Mutating a Nanobody Against a Tetratricopeptide Repeat Protein

The target is a tetratricopeptide repeat protein from Acidobacteriota.

Target sequence: MATSRIDAFKQMLSGDPDNANVRFGLANEYLKAEQYQEAVEELERYLQLADDEGAAYGMLARALEQLGQRSRAREAYEQGITAAEAHNHPTMAGEYRMTLETEYED

Starting nanobody, numbered sequentially rather than by an antibody scheme: DVQLVESGGGLVQPGGSLRLSCAASGRTFSTYIMGWFRQAPGKEREFIGAISGSGDKTYYAVSEKGRFTISRDNSKNTLYLQMNSLRPEDTAVYYCAAFVYTKDPYKLEWTLYWGQGTLVTVSS

This is the structural model for those sequences.
Amino acid sequence: MATSRIDAFKQMLSGDPDNANVRFGLANEYLKAEQYQEAVEELERYLQLADDEGAAYGMLARALEQLGQRSRAREAYEQGITAAEAHNHPTMAGEYRMTLETEYED
Amino acid sequence: DVQLVESGGGLVQPGGSLRLSCAASGRTFSTYIMGWFRQAPGKEREFIGAISGSGDKTYYAVSEKGRFTISRDNSKNTLYLQMNSLRPEDTAVYYCAAFVYTKDPYKLEWTLYWGQGTLVTVSS
């Protein structure tokens, strides 16, 4: 089931490599499959293609935490705050700030 | 939710052709990427191909290149799969799927909705 969905998004991307929404779909399928390294790679590519409003930065941060990459996860949360504020999502920005304040030092 | 109903399955001889249809509910059909999957006995479900909401782009699994054609008619809310040069290994239950993207700024999500499936048997 998950393998066929991953293959579907991969085949769509091979024919349309700059489709940000489809790339996000592949990233999300990797997250559901707990393939965190692959998810991080696709989320970073998605964020280069789209003006994300903040949610994908949180997804990236949490995937990086699963990989033990806390320095990069902090950076992703900070980018998420910037994006959320730029798009008028104060609850989202507040959630990321709270995570940084409670689970990250300095 | 999206409701999908496949039809057109049946028994066909090797080398033959078959056209499957998928009727979709709702007035937002043209916004969905639509796809076909299949599941042969004892195997995992596999992707066959997909078509963009407008129908201007189609995508095919490498193994199905050239024999299968996906199309859609947005005025009838219907997706099609034309299968040619059928082989016994094409025997499977064929599923229609809708890829629905939600752009909620707090939750970006793709959801797949599935039909019940239609059986295609390729046998002499």

Every structure described here, and every gain or loss in binding, is a computational estimate rather than a measurement.

Problem 1. Would the nanobody mutation Leu112→Asp be predicted to help or hurt the interaction with the target?

Solution. Hurt, and badly. Leu112, in the CDR3 loop, rests against target Arg5. Aspartate could in principle pair with that arginine, yet the variant has no reliably modelled position on the target. Arginine has a hydrocarbon stem as well as a charged tip, so a nonpolar neighbour may suit it better here. The starting design remains the reference, meaning the best design so far, from which each variant is made and against which it is judged.

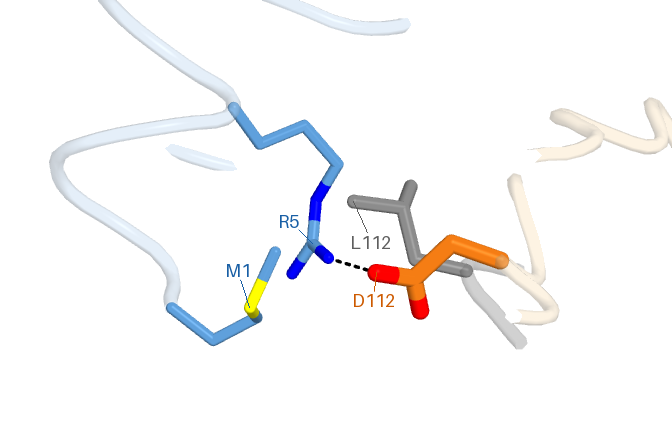
Leu112→Asp beside target Met1 and Arg5, with the old side chain in gray, the new one in orange and target residues in blue. Each close-up shows one of several predicted models, with close polar atoms joined by dashes; the text follows the consensus of the predictions, so the two can differ.

Problem 2. Good or bad for predicted binding: Glu109→Leu?

Solution. Very bad. Glu109 in CDR3 only grazes target Phe24, but replacing its charged side chain with a nonpolar one leaves no convincing complex. So faint a contact does not explain so large a loss. The reference is unchanged.

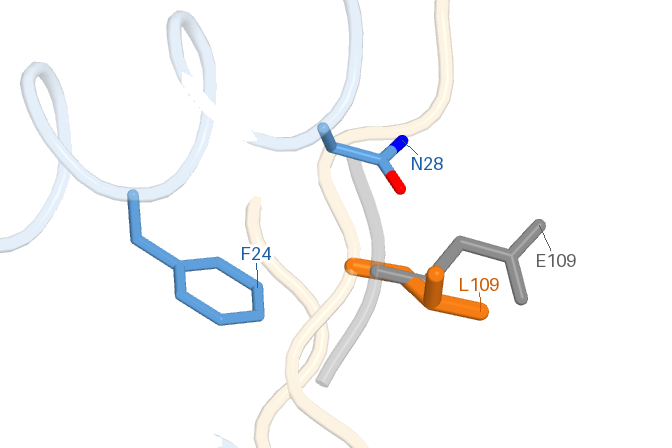
Glu109→Leu with target Phe24 and Asn28.

Problem 3. Does the Phe99→Leu variant enhance predicted binding to the target?

Solution. No, it sharply reduces it. Phe99 in CDR3 lies against Ala8, Phe9 and Met12, a hydrophobic patch on a target helix. With leucine, the nanobody's placement becomes uncertain. Leucine is also hydrophobic, which suggests that the patch needs the breadth and flatness of a ring. Phe99 stays.

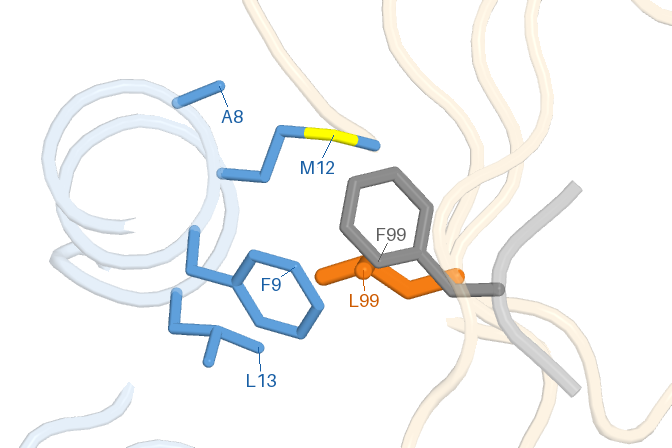
Phe99→Leu with target Ala8, Phe9, Met12 and Leu13.

Problem 4. What is Pro105→Tyr likely to do to binding?

Solution. Enhance it, according to the prediction. Both residues at this CDR3 position meet His89 in a target loop, but tyrosine offers an aromatic face and frees the backbone from proline's constraint, either of which may improve the fit. Elsewhere, nanobody Phe47 picks up target Asp7 and nanobody Tyr59 picks up Gln11, while nanobody Ala50 and Tyr101 let go of target Met12 and Phe24, respectively. This variant becomes the reference.

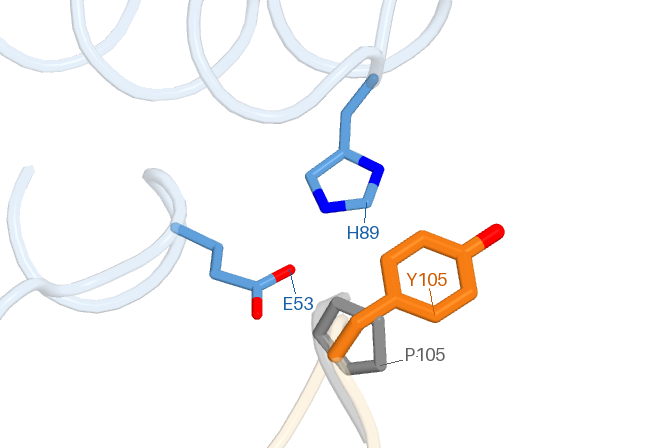
Pro105→Tyr with target Glu53 and His89.

Problem 5. Would Glu109→Ile help or hurt the modelled interaction?

Solution. Hurt, by a wide margin. In the current reference, Glu109 makes no consistent contact with the target, yet isoleucine leaves the nanobody without a dependable binding position. The contacts offer no explanation, though a side chain that branches close to the backbone might alter the shape of this version of CDR3. The variant is set aside.

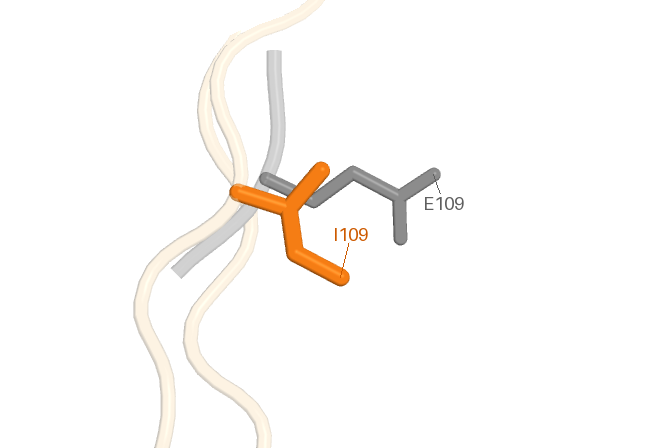
Glu109→Ile, with no target residue near enough to be drawn.

Problem 6. Is Tyr106→Asp expected to be good or bad for binding?

Solution. Bad. Tyr106 in CDR3 presses against target Met92, whereas the shorter aspartate only brushes Met92 and Ala55. With the rest of the loop as it stands, losing the ring probably leaves the methionine less well covered. The reference holds.

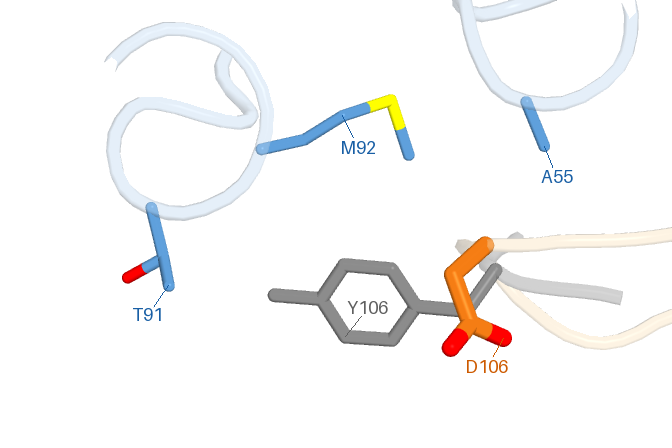
Tyr106→Asp with target Ala55, Thr91 and Met92.

Problem 7. Does the Tyr101→Gln variant enhance computed binding?

Solution. No, it greatly reduces it. Tyr101 in CDR3 both leans on target Asn21 and forms a hydrogen bond with it. Glutamine can form hydrogen bonds too, but no trustworthy complex emerges, so the aromatic ring may matter more than the polar group. The mutation is dropped.

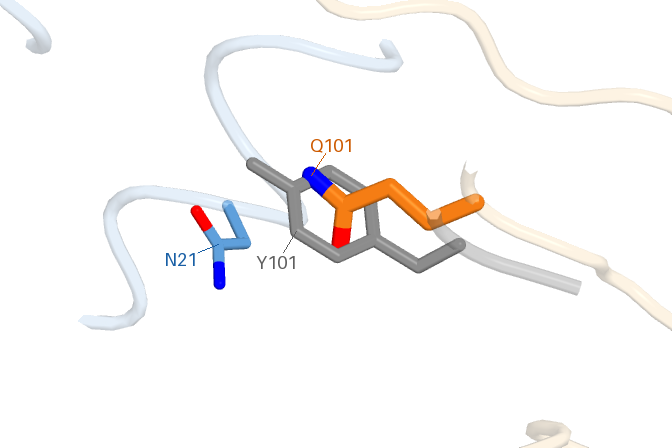
Tyr101→Gln with target Asn21.

Problem 8. What is Tyr106→Gln likely to do to binding?

Solution. It is predicted to diminish it. Like aspartate, glutamine trades the tyrosine's firm contact with target Met92 for glancing ones with Ala55 and Met92. Nanobody Tyr105 now reaches that methionine, apparently without making up the difference. Since a neutral replacement also loses ground, charge alone is unlikely to explain the aspartate result. The reference stays.

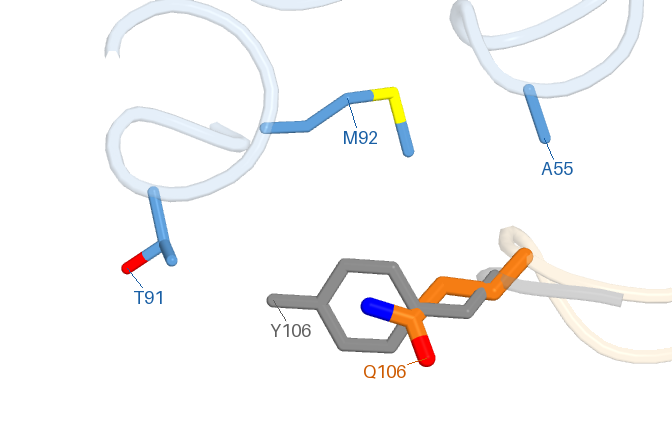
Tyr106→Gln with target Ala55, Thr91 and Met92.

Problem 9. Would Trp110→Phe be expected to help or hurt the interaction?

Solution. Hurt, severely. Trp110 in CDR3 sits among target Phe9, Asn21, Val22 and Gly25, and forms a hydrogen bond to the backbone of Asn21. Phenylalanine keeps most of these neighbours and adds Phe24, but loses Val22 and has no donor for the hydrogen bond.

Farther away, nanobody Ala50 regains target Met12, while nanobody Phe47 parts from Asp7 and nanobody Tyr59 from Gln11 and Gly15. In this setting, the smaller ring may leave space that nothing else fills. The variant is not kept.

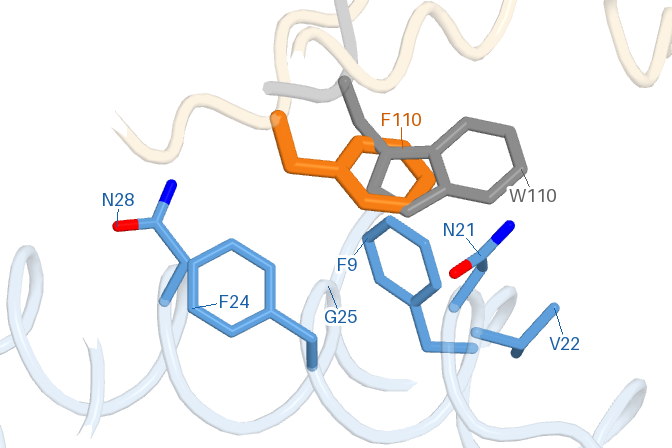
Trp110→Phe with target Phe9, Asn21, Val22, Phe24, Gly25 and Asn28.

Problem 10. Good or bad for modelled binding: Tyr105→Phe?

Solution. Bad. Either ring lies against target His89, so the contacts do not account for the difference. The mutation removes only the hydroxyl, which implies that this group contributes something, although no hydrogen bond to the target is seen. Tyr105 is retained.

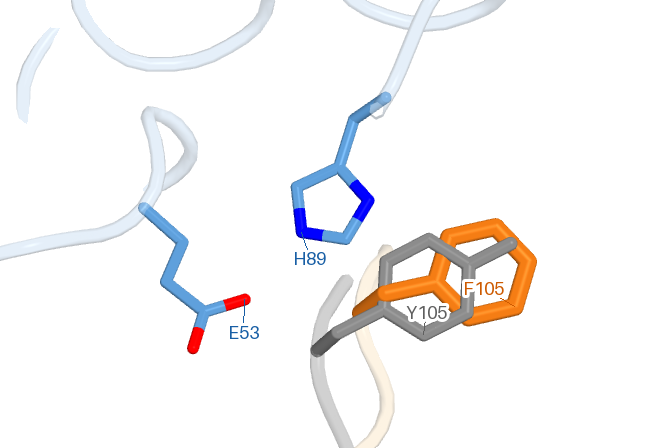
Tyr105→Phe with target Glu53 and His89.

Problem 11. Is the Tyr59→Val variant predicted to enhance binding?

Solution. No, the prediction is a steep reduction. Tyr59 in CDR2 stretches across target Gln11, Met12 and Gly15, and with valine the nanobody cannot be placed with any certainty. A short, branched side chain probably cannot span this length of helix. Tyr59 stays.

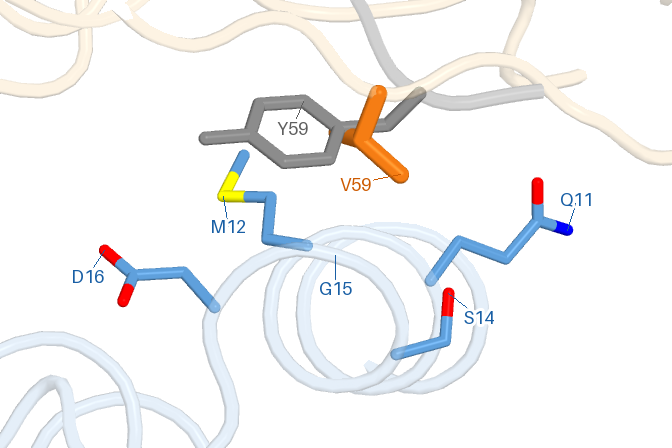
Tyr59→Val with target Gln11, Met12, Ser14, Gly15 and Asp16.

Problem 12. What are Tyr101→Phe, Tyr106→Asp and Trp110→Phe together likely to do to binding?

Solution. They are predicted to enhance it, even though the last two each hurt alone. Phe101 gives up the hydrogen bond to target Asn21, but stays against that residue and gains Phe9 and Gly25. Phe110 keeps target Phe9 and Gly25 and adds Phe24, while losing Val22 and Asn21, hydrogen bond included. Asp106 sits against target His89 as well as Met92, the tyrosine's former partner.

Elsewhere, nanobody Ala50, Tyr59 and Trp114 gain target Met12, Asp16 and Arg5, respectively, while nanobody Phe47 and Tyr59 lose target Asp7 and Gln11. The two phenylalanines may share the nonpolar surface around target Phe9 and Gly25 in a way the earlier ring pairs cannot, but no single mutation can be credited. All three enter the new reference.

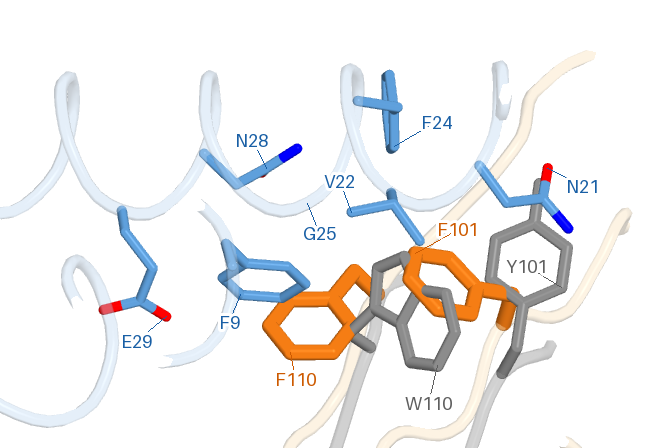
Trp110→Phe and Tyr101→Phe with target residues including Phe9, Asn21, Phe24 and Gly25.

Problem 13. Would Leu108→Val help or hurt the computed interaction?

Solution. Hurt, a great deal. Leu108 in CDR3 touches both Phe24 and Tyr46 of the target, while the shorter valine reaches only Phe24. Nanobody Val62 gains a backbone hydrogen bond to target Gln11, and nanobody Phe101 meets Phe24, but nanobody Ile33, Tyr59 and Phe99 lose target Met12, Gly15 and Ala8, respectively. Leucine's reach may therefore help to seat the whole nanobody. Leu108 stays.

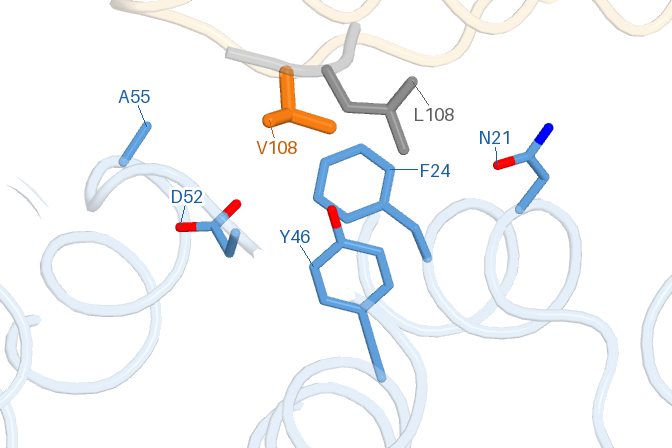
Leu108→Val with target Asn21, Phe24, Tyr46, Asp52 and Ala55.

Problem 14. Good or bad for predicted binding: Glu109→Ile in the current reference?

Solution. Good. Glutamate and isoleucine both merely skim target Phe24, so direct contacts do not explain the gain. The same mutation is very damaging in Problem 5, where the reference differs only at positions 101, 106 and 110. Those changes may give CDR3 a shape that accommodates a branched, nonpolar residue. Ile109 is carried into the new reference.

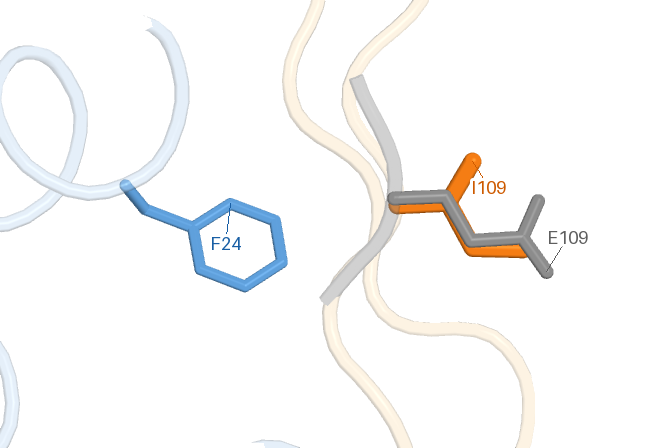
Glu109→Ile with target Phe24.

Problem 15. Does the Phe99→Met variant enhance modelled binding?

Solution. No, it reduces it drastically. Phe99 still covers target Ala8, Phe9 and Met12, and methionine, like leucine before it, yields no well-defined complex. That both nonpolar substitutes fail strengthens the inference that this patch favors a rigid aromatic ring. The reference keeps Phe99.

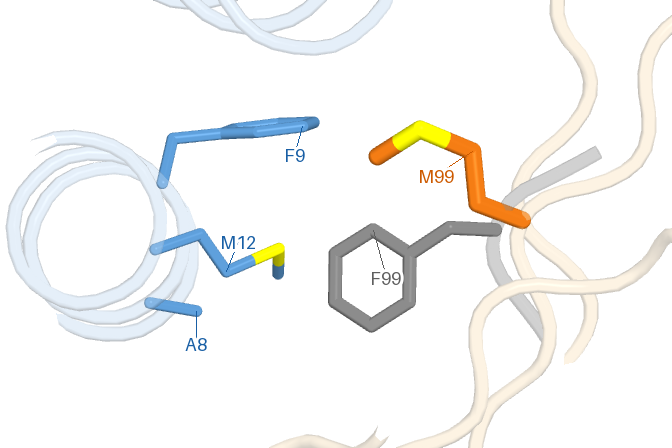
Phe99→Met, laid onto the earlier design's pose, with target Ala8, Phe9 and Met12.

Problem 16. What are Asp106→Lys, Lys107→Asn and Leu108→Pro together likely to do to binding?

Solution. They are predicted to diminish it greatly. Asp106 rests on target His89 and Met92, whereas lysine only grazes Ala55 and Met92. Asn107 loses the lysine's faint touch on target Ala55. Pro108 keeps target Phe24 but exchanges Tyr46 for Ala55.

Nanobody Tyr59 gains a hydrogen bond to target Asp16 but leaves Gly15, and nanobody Tyr105 meets target Glu53. Meanwhile, nanobody Lys103 loses its salt bridge to Glu53, and nanobody Phe110 slips off target Phe24. The charge changes or the stiff proline could have rearranged CDR3, but their effects cannot be separated. None is kept.

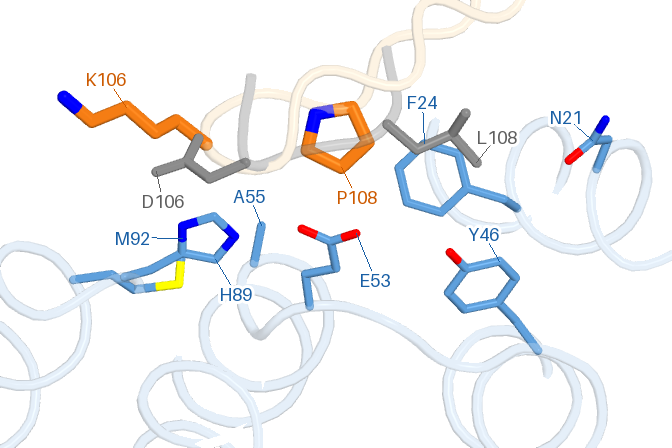
Leu108→Pro and Asp106→Lys with target residues including Phe24, Tyr46, Ala55, His89 and Met92.

Problem 17. Would Phe101→Lys be predicted to help or hurt the interaction?

Solution. Hurt, heavily. Phe101 nestles against target Phe9, Asn21 and Gly25, and with lysine no credible bound arrangement is found. Removing the ring and bringing a charge to this largely nonpolar site are probably both costly. Phe101 stays.

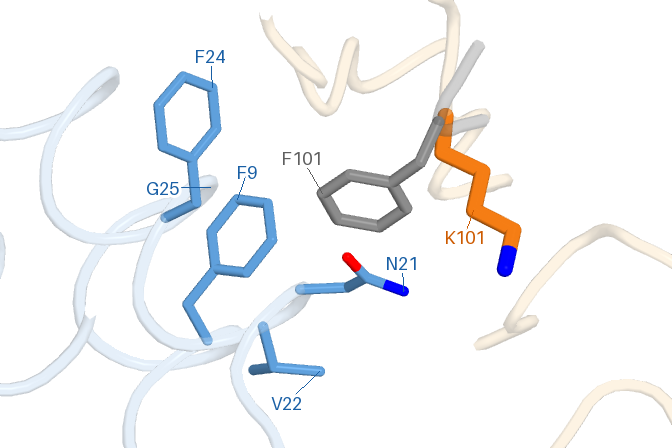
Phe101→Lys with target Phe9, Asn21, Val22, Phe24 and Gly25.

Problem 18. Good or bad for computed binding: Phe99→Lys, Phe101→Asn and Ile109→Leu together?

Solution. Very bad. In the reference, the two rings cover target Ala8, Phe9, Met12, Asn21 and Gly25 between them, while Ile109 lightly touches target Phe24. The variant has no reliable placement. Swapping both rings for polar side chains is a plausible cause, given the earlier results at those positions, but the blame cannot be apportioned. The reference stands.

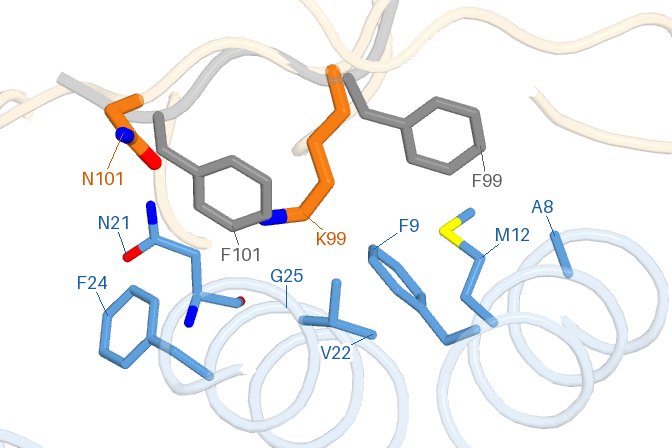
Phe99→Lys and Phe101→Asn, laid onto the earlier design's pose, with target residues including Ala8, Phe9, Met12, Asn21 and Gly25.

The best design overall is the variant from Problem 14, which is predicted to bind far better than the starting nanobody. It carries Tyr101→Phe, Pro105→Tyr, Tyr106→Asp, Glu109→Ile and Trp110→Phe, all in CDR3.

Final sequence: DVQLVESGGGLVQPGGSLRLSCAASGRTFSTYIMGWFRQAPGKEREFIGAISGSGDKTYYAVSEKGRFTISRDNSKNTLYLQMNSLRPEDTAVYYCAAFVFTKDYDKLIFTLYWGQGTLVTVSS

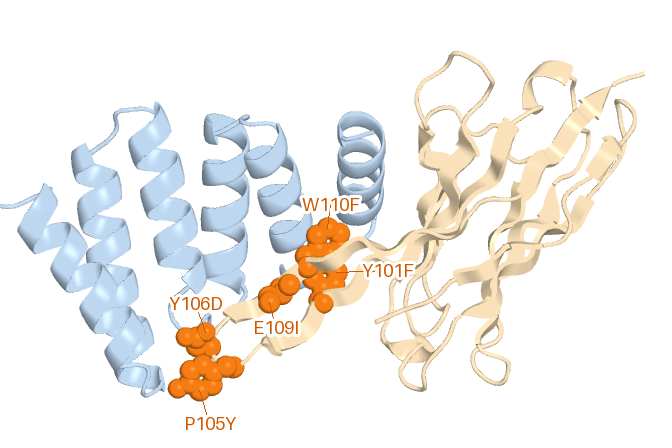
The whole final complex, with the target in pale blue, the nanobody in pale orange and the side chains that differ from the start as orange spheres.

Against this target, the predictions favor a binder that lays aromatic rings across the helical surface. Nanobody Phe99 covers target Ala8, Phe9 and Met12, nanobody Phe101 and Phe110 share the area around target Phe9 and Gly25, and nanobody Tyr59 spans the stretch from target Gln11 to Asp16. Tyrosine is preferred to proline or phenylalanine at position 105, facing target His89. Leucine is favored at 108, where it reaches target Phe24 and Tyr46, and at 112, beside target Arg5.

Around this core, nanobody Lys57 and Lys103 form modelled salt bridges with target Asp16 and Glu53, and framework residues Phe37 and Phe47 flank target Ala8. No variant tests these positions, so their importance is uncertain.

The predictions disfavor replacing the rings at 59, 99 or 101 with nonaromatic side chains, shortening Leu108, or putting aspartate at 112. Other preferences depend on context: Asp106 and Phe110 are favored only in the combination with Phe101, and Ile109 only once that combination is present, so these residues are best carried as a set.